Engineer: The target is a hypervirulence associated protein TUDOR domain-containing protein from the zebra mussel, Dreissena polymorpha, possibly just one domain of it. The binder is a nanobody, numbered sequentially along its chain.

Target sequence: MTLWAAQARTAKFVGRQIRHKWIVDKETKKSKWYIGTVIDVVSGKDGDPQAVHEVLYKGEDNPYEVDGLQRDLDEGSLKFVDI

Starting nanobody: EVQLVESGGGLVQPGGSLRLSCTTSTSLFSFDILGWYRQAPGKQRELVASIDTDDTTNYADSMKGRFTISRDNARNTVFLEMNNLTTEDTAVYYCNAKELILESVYLLYWGQGTQVTVSS

Predicted starting complex, target first:
Amino acid sequence: MTLWAAQARTAKFVGRQIRHKWIVDKETKKSKWYIGTVIDVVSGKDGDPQAVHEVLYKGEDNPYEVDGLQRDLDEGSLKFVDI
Amino acid sequence: EVQLVESGGGLVQPGGSLRLSCTTSTSLFSFDILGWYRQAPGKQRELVASIDTDDTTNYADSMKGRFTISRDNARNTVFLEMNNLTTEDTAVYYCNAKELILESVYLLYWGQGTQVTVSS
């Protein structure tokens, strides 16, 4: 409990590049990985598990408001692009 | 494609009032949430006010009672009426529109911003 909760509160996303898995076809449940940059917070503070972020995905002109980045990281449907 | 154009910013004395306008290039009913954000230099962008398709409004706690969001669907225009302004209200004010794509994911549209400066 406490280790998981502490780990969930330590990740900061603003300025980071991510790979993020999205369902792209609700009928077939197919998913795809997208590369994006977390460019800002919309609500809350970066590093807060309840924060809502602004993400600009590669090839898109407009950003998306996305919640649950920490949850997605913990579940493996979001990964940082580290090299 | 979608364009949001703010107007009505400017210089105002403390205690004064301004009305901001945001005209969209498409029907306001194309969006699920319309709103205003502001950003002062060196600060995080913050919500000022939002309005949904049912005319339910939300205000940041510090703006309640002084600011009013409204819209004119016939003119594709969203308004922010700002009263009792103080120097802490000095910021660039951005019009924002959100289109729901998934259950909790919105596509965002931003205007270029209009400067509001409160100075004596």

Where do they meet?

Analyst: On strands and loops that include the target's aromatic Trp22 and Tyr64 and acidic Asp40, Glu54 and Glu65. The nanobody's CDR3 loop runs along target residues Asn62 to Glu65, with framework contacts alongside. All structures and outcomes here are model predictions, so experiments might show something different.

Engineer: The first step swaps binder Leu108 to Glu. The leucine rests against target Glu54, Pro63, Tyr64 and Glu65, and its backbone hydrogen-bonds to Asn62 and Pro63. Does the swap leave binding unchanged?

Analyst: No, predicted binding falls sharply. No reliable pose emerges, probably because a negative charge replaces a hydrophobic side chain between target glutamates.

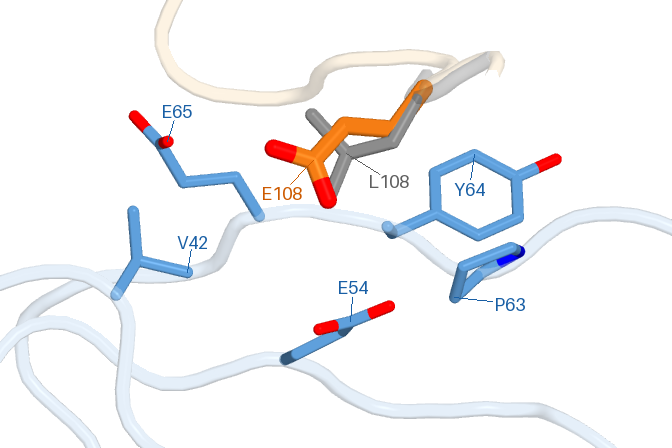
Leu108 to Glu, overlaid on the earlier pose, with the old side chain gray, the new one orange, and target residues including Glu54 and Glu65 blue. These views use one predicted model apiece and draw its polar contacts as dashes; the discussion ignores those that don't recur across predictions.

Engineer: Suppose the binder acquires Thr56 to Arg, at a CDR2 position with no lasting target contact. Which way would binding move?

Analyst: Upward, the predictions say, and this becomes the running best. Arginine finds no stable partner either, so contacts don't explain the gain. Long-range attraction to the acidic site is one possibility.

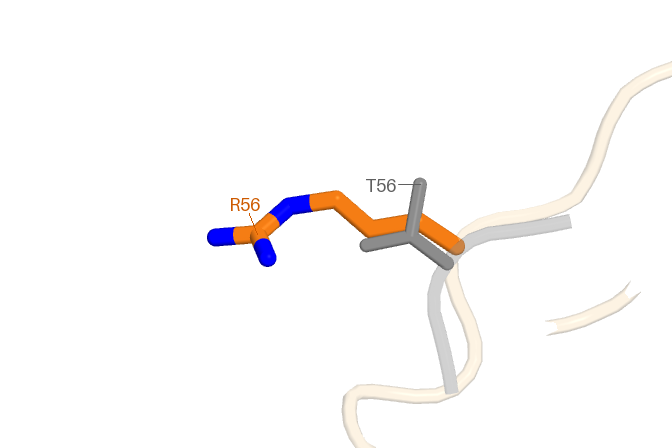
Thr56 to Arg, with no target residue near enough to draw.

Engineer: Is binder Leu108 to Val, in the packing against target Pro63 and Tyr64, tolerated without loss of affinity?

Analyst: No, much of the predicted affinity is lost, and the pose becomes uncertain. Valine is hydrophobic but may be too short to fill leucine's space.

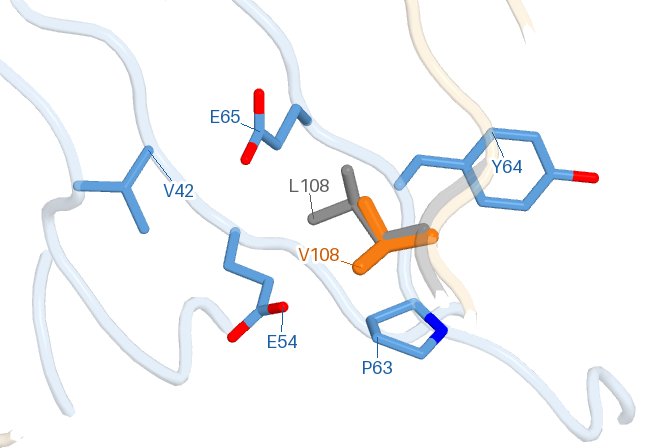
Leu108 to Val beside target Glu54, Pro63 and Tyr64.

Engineer: Binder Tyr106 lies against target Glu65, and their backbones hydrogen-bond. Does Tyr106 to Phe leave binding unchanged?

Analyst: No, computed binding drops steeply, with no dependable placement. Only the hydroxyl is removed, so polarity may matter, though the contacts show no specific role for that group.

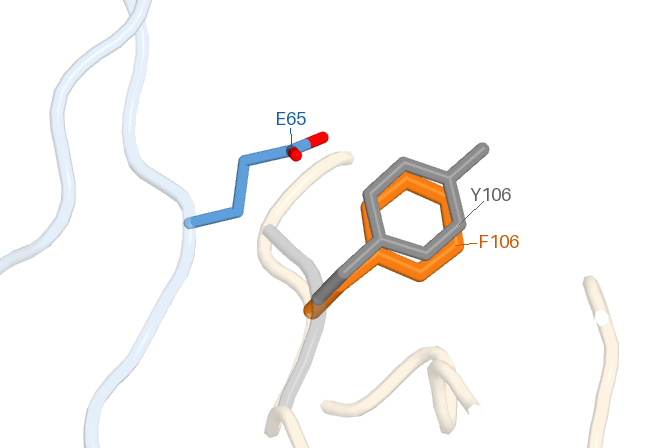
Tyr106 to Phe beside target Glu65.

Engineer: If the running best takes Leu108 to Ile, keeping the same bulk against target Pro63 and Tyr64, where would binding go?

Analyst: Far down, by prediction. The nanobody has no settled pose, which suggests that shape matters. Isoleucine branches closer to the backbone and may fit poorly where leucine sits.

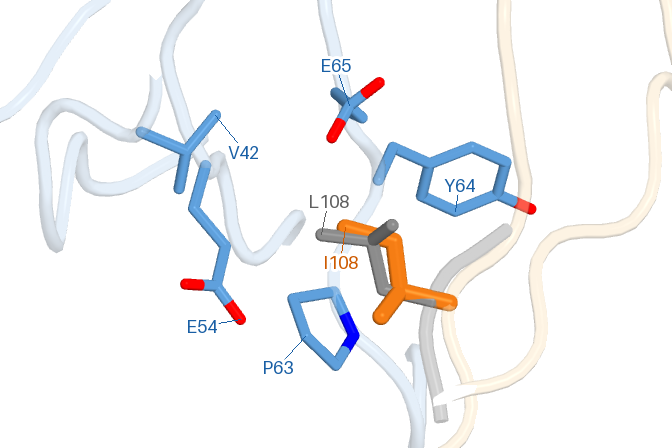
Leu108 to Ile near target Pro63, Tyr64 and Glu65.

Engineer: Is Leu108 to Tyr tolerated, at that same binder position between target Glu54 and Glu65?

Analyst: No, modelled affinity suffers badly. The complex is poorly defined, perhaps because the ring is too large for the space.

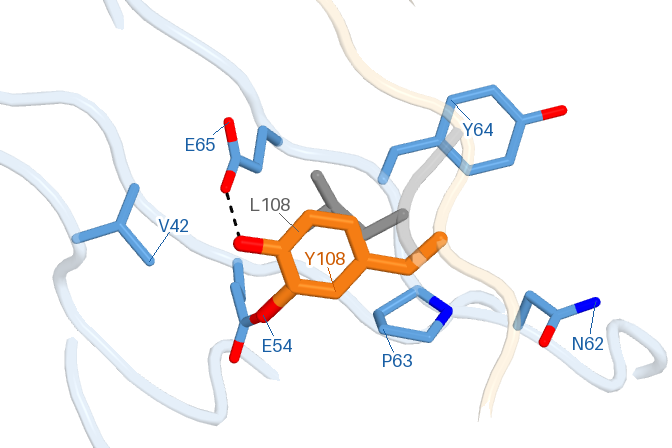
Leu108 to Tyr among target Glu54, Asn62, Pro63 and Tyr64.

Engineer: Does binder Leu108 to Ser, facing the same target patch, leave binding unchanged?

Analyst: No, it is predicted to weaken greatly. No convincing pose remains, and small, polar serine presumably cannot replace leucine's packing.

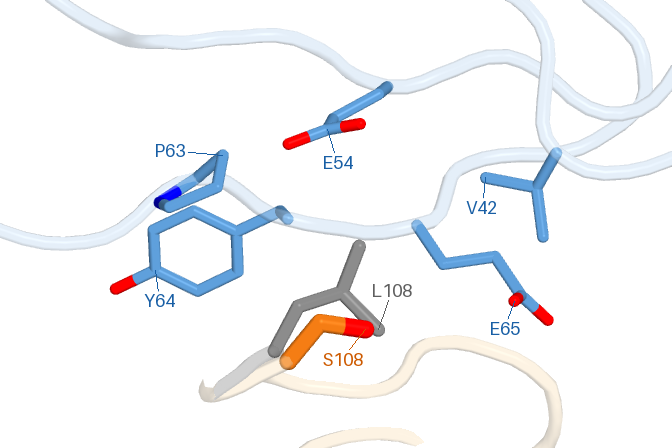
Leu108 to Ser, overlaid on the earlier pose near target Pro63 and Tyr64.

Engineer: Imagine the running best with Tyr106 to Leu, replacing the ring that leans on target Glu65. Which way would binding move?

Analyst: Steeply downward in the predictions, leaving the placement in doubt. Like phenylalanine, leucine is wholly nonpolar, which may suit this charged neighborhood poorly.

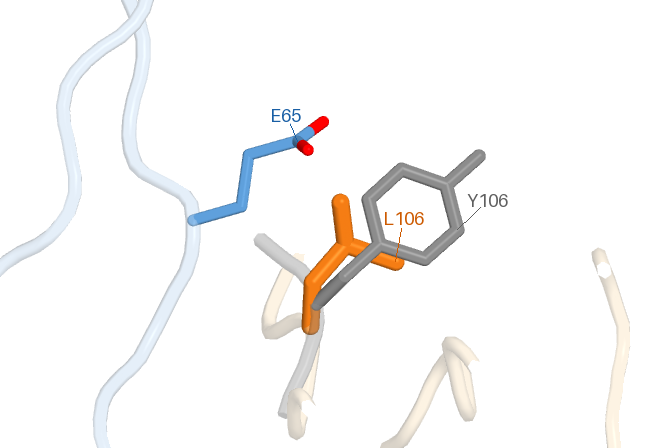
Tyr106 to Leu, overlaid on the earlier pose beside target Glu65.

Engineer: In the running best, CDR3's Ser104 hydrogen-bonds to target Asp67. Is Ser104 to Gly tolerated?

Analyst: Yes, and predicted affinity even improves, so Gly104 joins Arg56 in the running best. The bond to Asp67 now runs backbone to backbone. Glycine can adopt backbone angles that other residues disfavor, which may let the loop make that pairing.

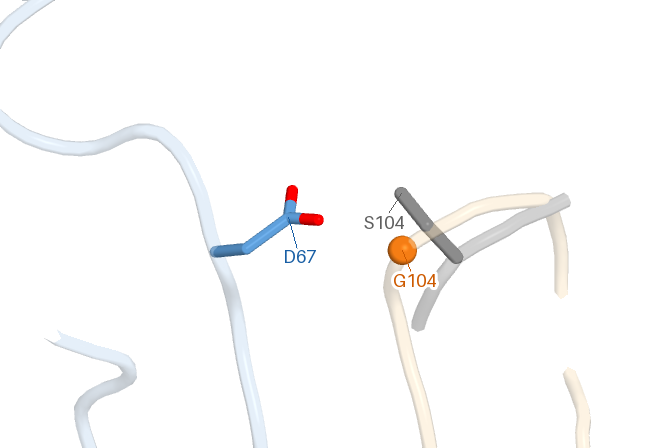
Ser104 to Gly beside target Asp67.

Engineer: The next step pairs binder swaps Gly104 to Leu and Tyr109 to Ile. The glycine bonds to target Asp67, and the tyrosine rests on target Asn62. Is binding unchanged?

Analyst: No, computed binding is far weaker, with no trustworthy pose. Either a strained loop or lost ring packing could be responsible, and this step cannot separate them.

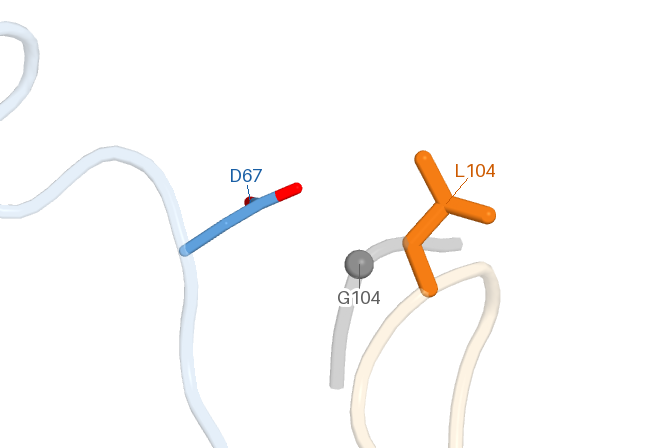
Gly104 to Leu from the paired swap, overlaid on the earlier pose near target Asp67.

Engineer: And if the running best acquires only Gly104 to Leu, at that backbone link to target Asp67?

Analyst: Predicted binding again plunges, and the pose is unresolved. This swap is damaging enough alone, plausibly by restricting the loop. The effect of Tyr109 to Ile stays unknown.

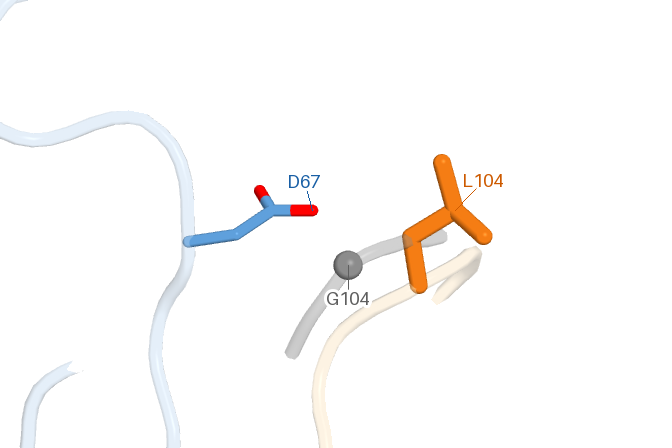
Gly104 to Leu alone, overlaid on the earlier pose near target Asp67.

Engineer: Is binder Leu108 to Lys tolerated, given that the leucine touches target Glu54 and Glu65?

Analyst: No, expected affinity falls heavily, and no clear binding arrangement appears. Despite the nearby acids, this spot seems to need leucine's hydrophobic shape more than an opposite charge.

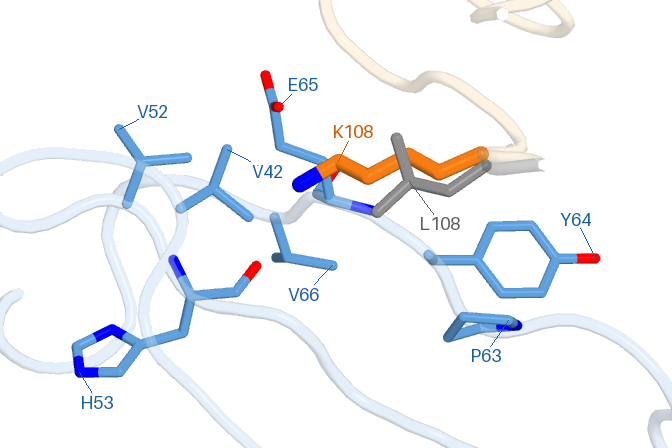
Leu108 to Lys, overlaid on the earlier pose near target Val42, Pro63, Tyr64 and Glu65.

Engineer: Binder Tyr106 contacts target Glu65, while binder Leu107 sits against target Asn62 and Tyr64. Do Tyr106 to Asn and Leu107 to Tyr together leave binding unchanged?

Analyst: No, modelled binding goes down a long way, without a reliable pose. Tyrosine might crowd the target, or asparagine might disturb the backbone pairing, but neither swap can be singled out.

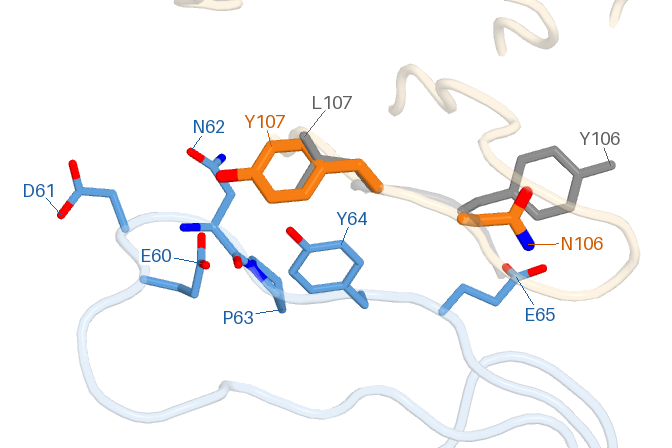
Tyr106 to Asn and Leu107 to Tyr, overlaid on the earlier pose near target Asn62, Tyr64 and Glu65.

Engineer: If the running best takes Tyr106 to Ser, again where the ring meets target Glu65, which way would binding move?

Analyst: Probably nowhere. The prediction stays about flat, and the running best keeps tyrosine. Serine loses the packing but retains the backbone bond to Glu65, so the ring looks dispensable. Serine and tyrosine share a hydroxyl that phenylalanine and leucine lack, which may explain the pattern.

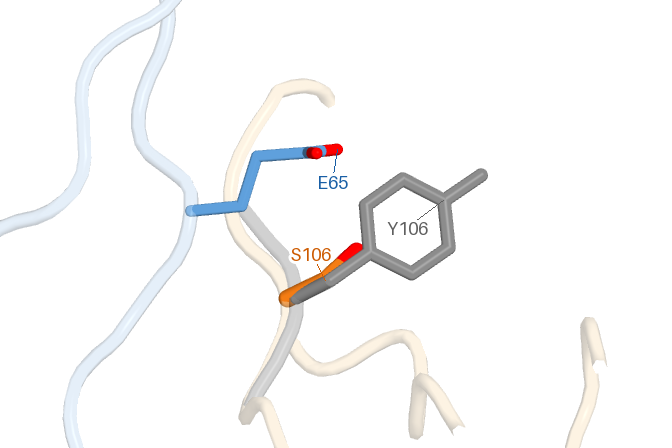
Tyr106 to Ser beside target Glu65.

Engineer: Now take Glu99 to Lys with Leu102 to Arg, both in CDR3. Glu99 has no persistent contact, and Leu102 only grazes target Trp22 in the running best. Is the pair tolerated?

Analyst: Yes, and predicted affinity improves greatly, so both enter the running best. Arg102 lies against Trp22 and hydrogen-bonds to the backbone of target Ile23, while Lys99 has no steady partner. Arginine often stacks well on aromatic rings, and both swaps make the binder more positive near an acidic site. Either or both could drive the gain.

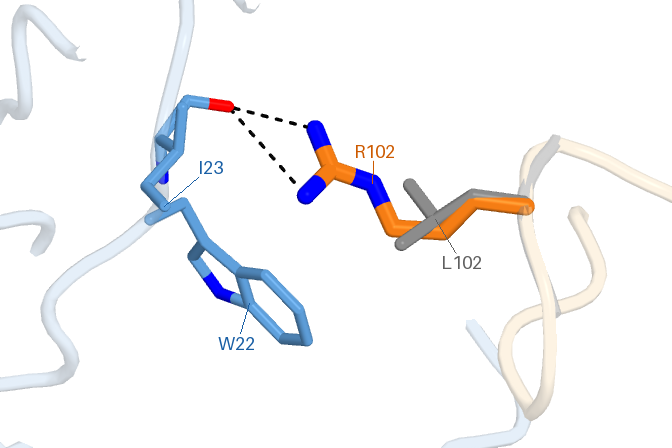
Leu102 to Arg beside target Trp22 and Ile23.

Engineer: Does binder Arg102 to Glu, at those contacts with target Trp22 and Ile23, leave binding unchanged?

Analyst: No, computed binding goes down... 

Engineer: Set that swap aside for a moment, since Gly104 to Ala comes first. Is binding unchanged with just a methyl added where the binder's backbone bonds to target Asp67?

Analyst: No, predicted binding drops sharply. Ala104 loses that bond and merely brushes target Glu65, Val66 and Asp67, while binder Ile101 loses its packing against target Tyr64. Even a methyl seems to reshape the loop.

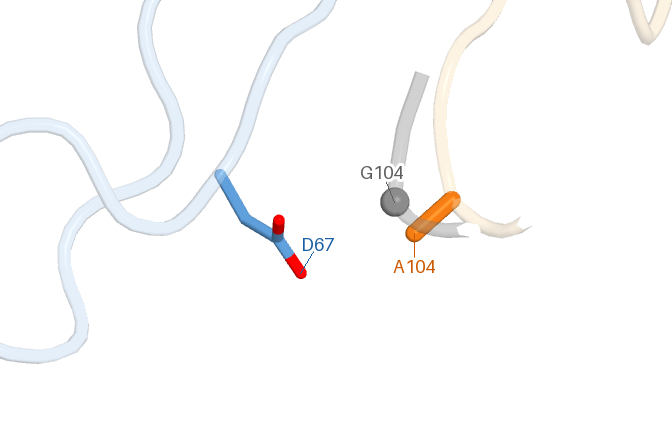
Gly104 to Ala beside target Asp67.

Engineer: Then, with Arg102 to Glu in the running best, how does binding move?

Analyst: Plainly downward in the predictions, so arginine stays. Glutamate still lies against target Trp22 but lacks the bond to Ile23. That suggests arginine's hydrogen-bond donors, its positive charge or both contribute.

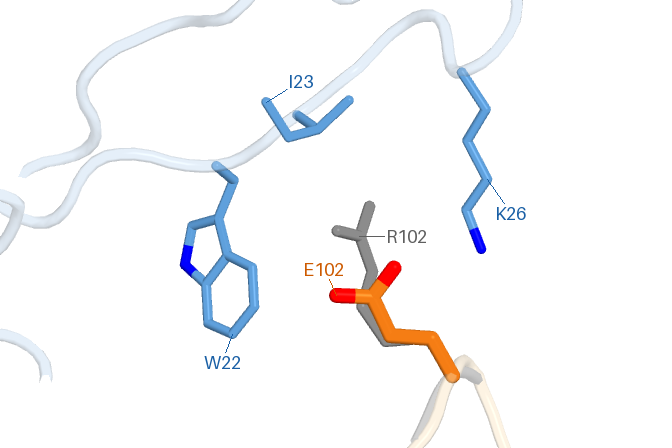
Arg102 to Glu near target Trp22, Ile23 and Lys26.

Engineer: Which design comes out best overall?

Analyst: The one carrying Thr56 to Arg, Glu99 to Lys, Leu102 to Arg and Ser104 to Gly. It is predicted to bind far better than the start, with a confidently modelled interface.

Its sequence: EVQLVESGGGLVQPGGSLRLSCTTSTSLFSFDILGWYRQAPGKQRELVASIDTDDRTNYADSMKGRFTISRDNARNTVFLEMNNLTTEDTAVYYCNAKKLIREGVYLLYWGQGTQVTVSS

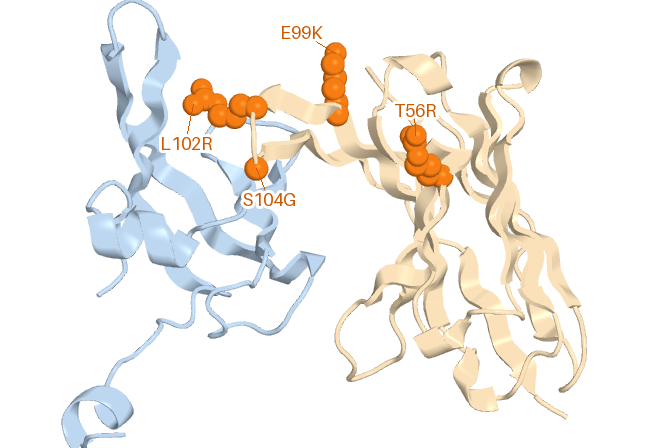
The final complex, with the target pale blue, the binder pale orange and the changed side chains as orange spheres.

Engineer: So what does this target want from a binder?

Analyst: The predictions favor a CDR3 whose backbone pairs with target Pro63, Glu65 and Asp67. On the binder, they favor leucine at 108, glycine at 104, tyrosine or serine at 106, and arginine at 102 against target Trp22 and Ile23. Positive charge at binder positions 56 and 99 may help from a distance, though Lys99 is never assessed alone.

Binder Ile101, Val105, Leu107 and Tyr109 cover the target's Trp22, Asn62 and Tyr64. Framework Tyr37, Gln44, Arg45 and Trp110 engage the target around Asp40, Val42 and Glu54, and binder Lys98 forms a salt bridge with target Glu65. No step isolates what those positions need.

The predictions argue against replacing binder Leu108, even with close relatives, and against alanine or leucine at 104, purely nonpolar side chains at 106, and glutamate at 102.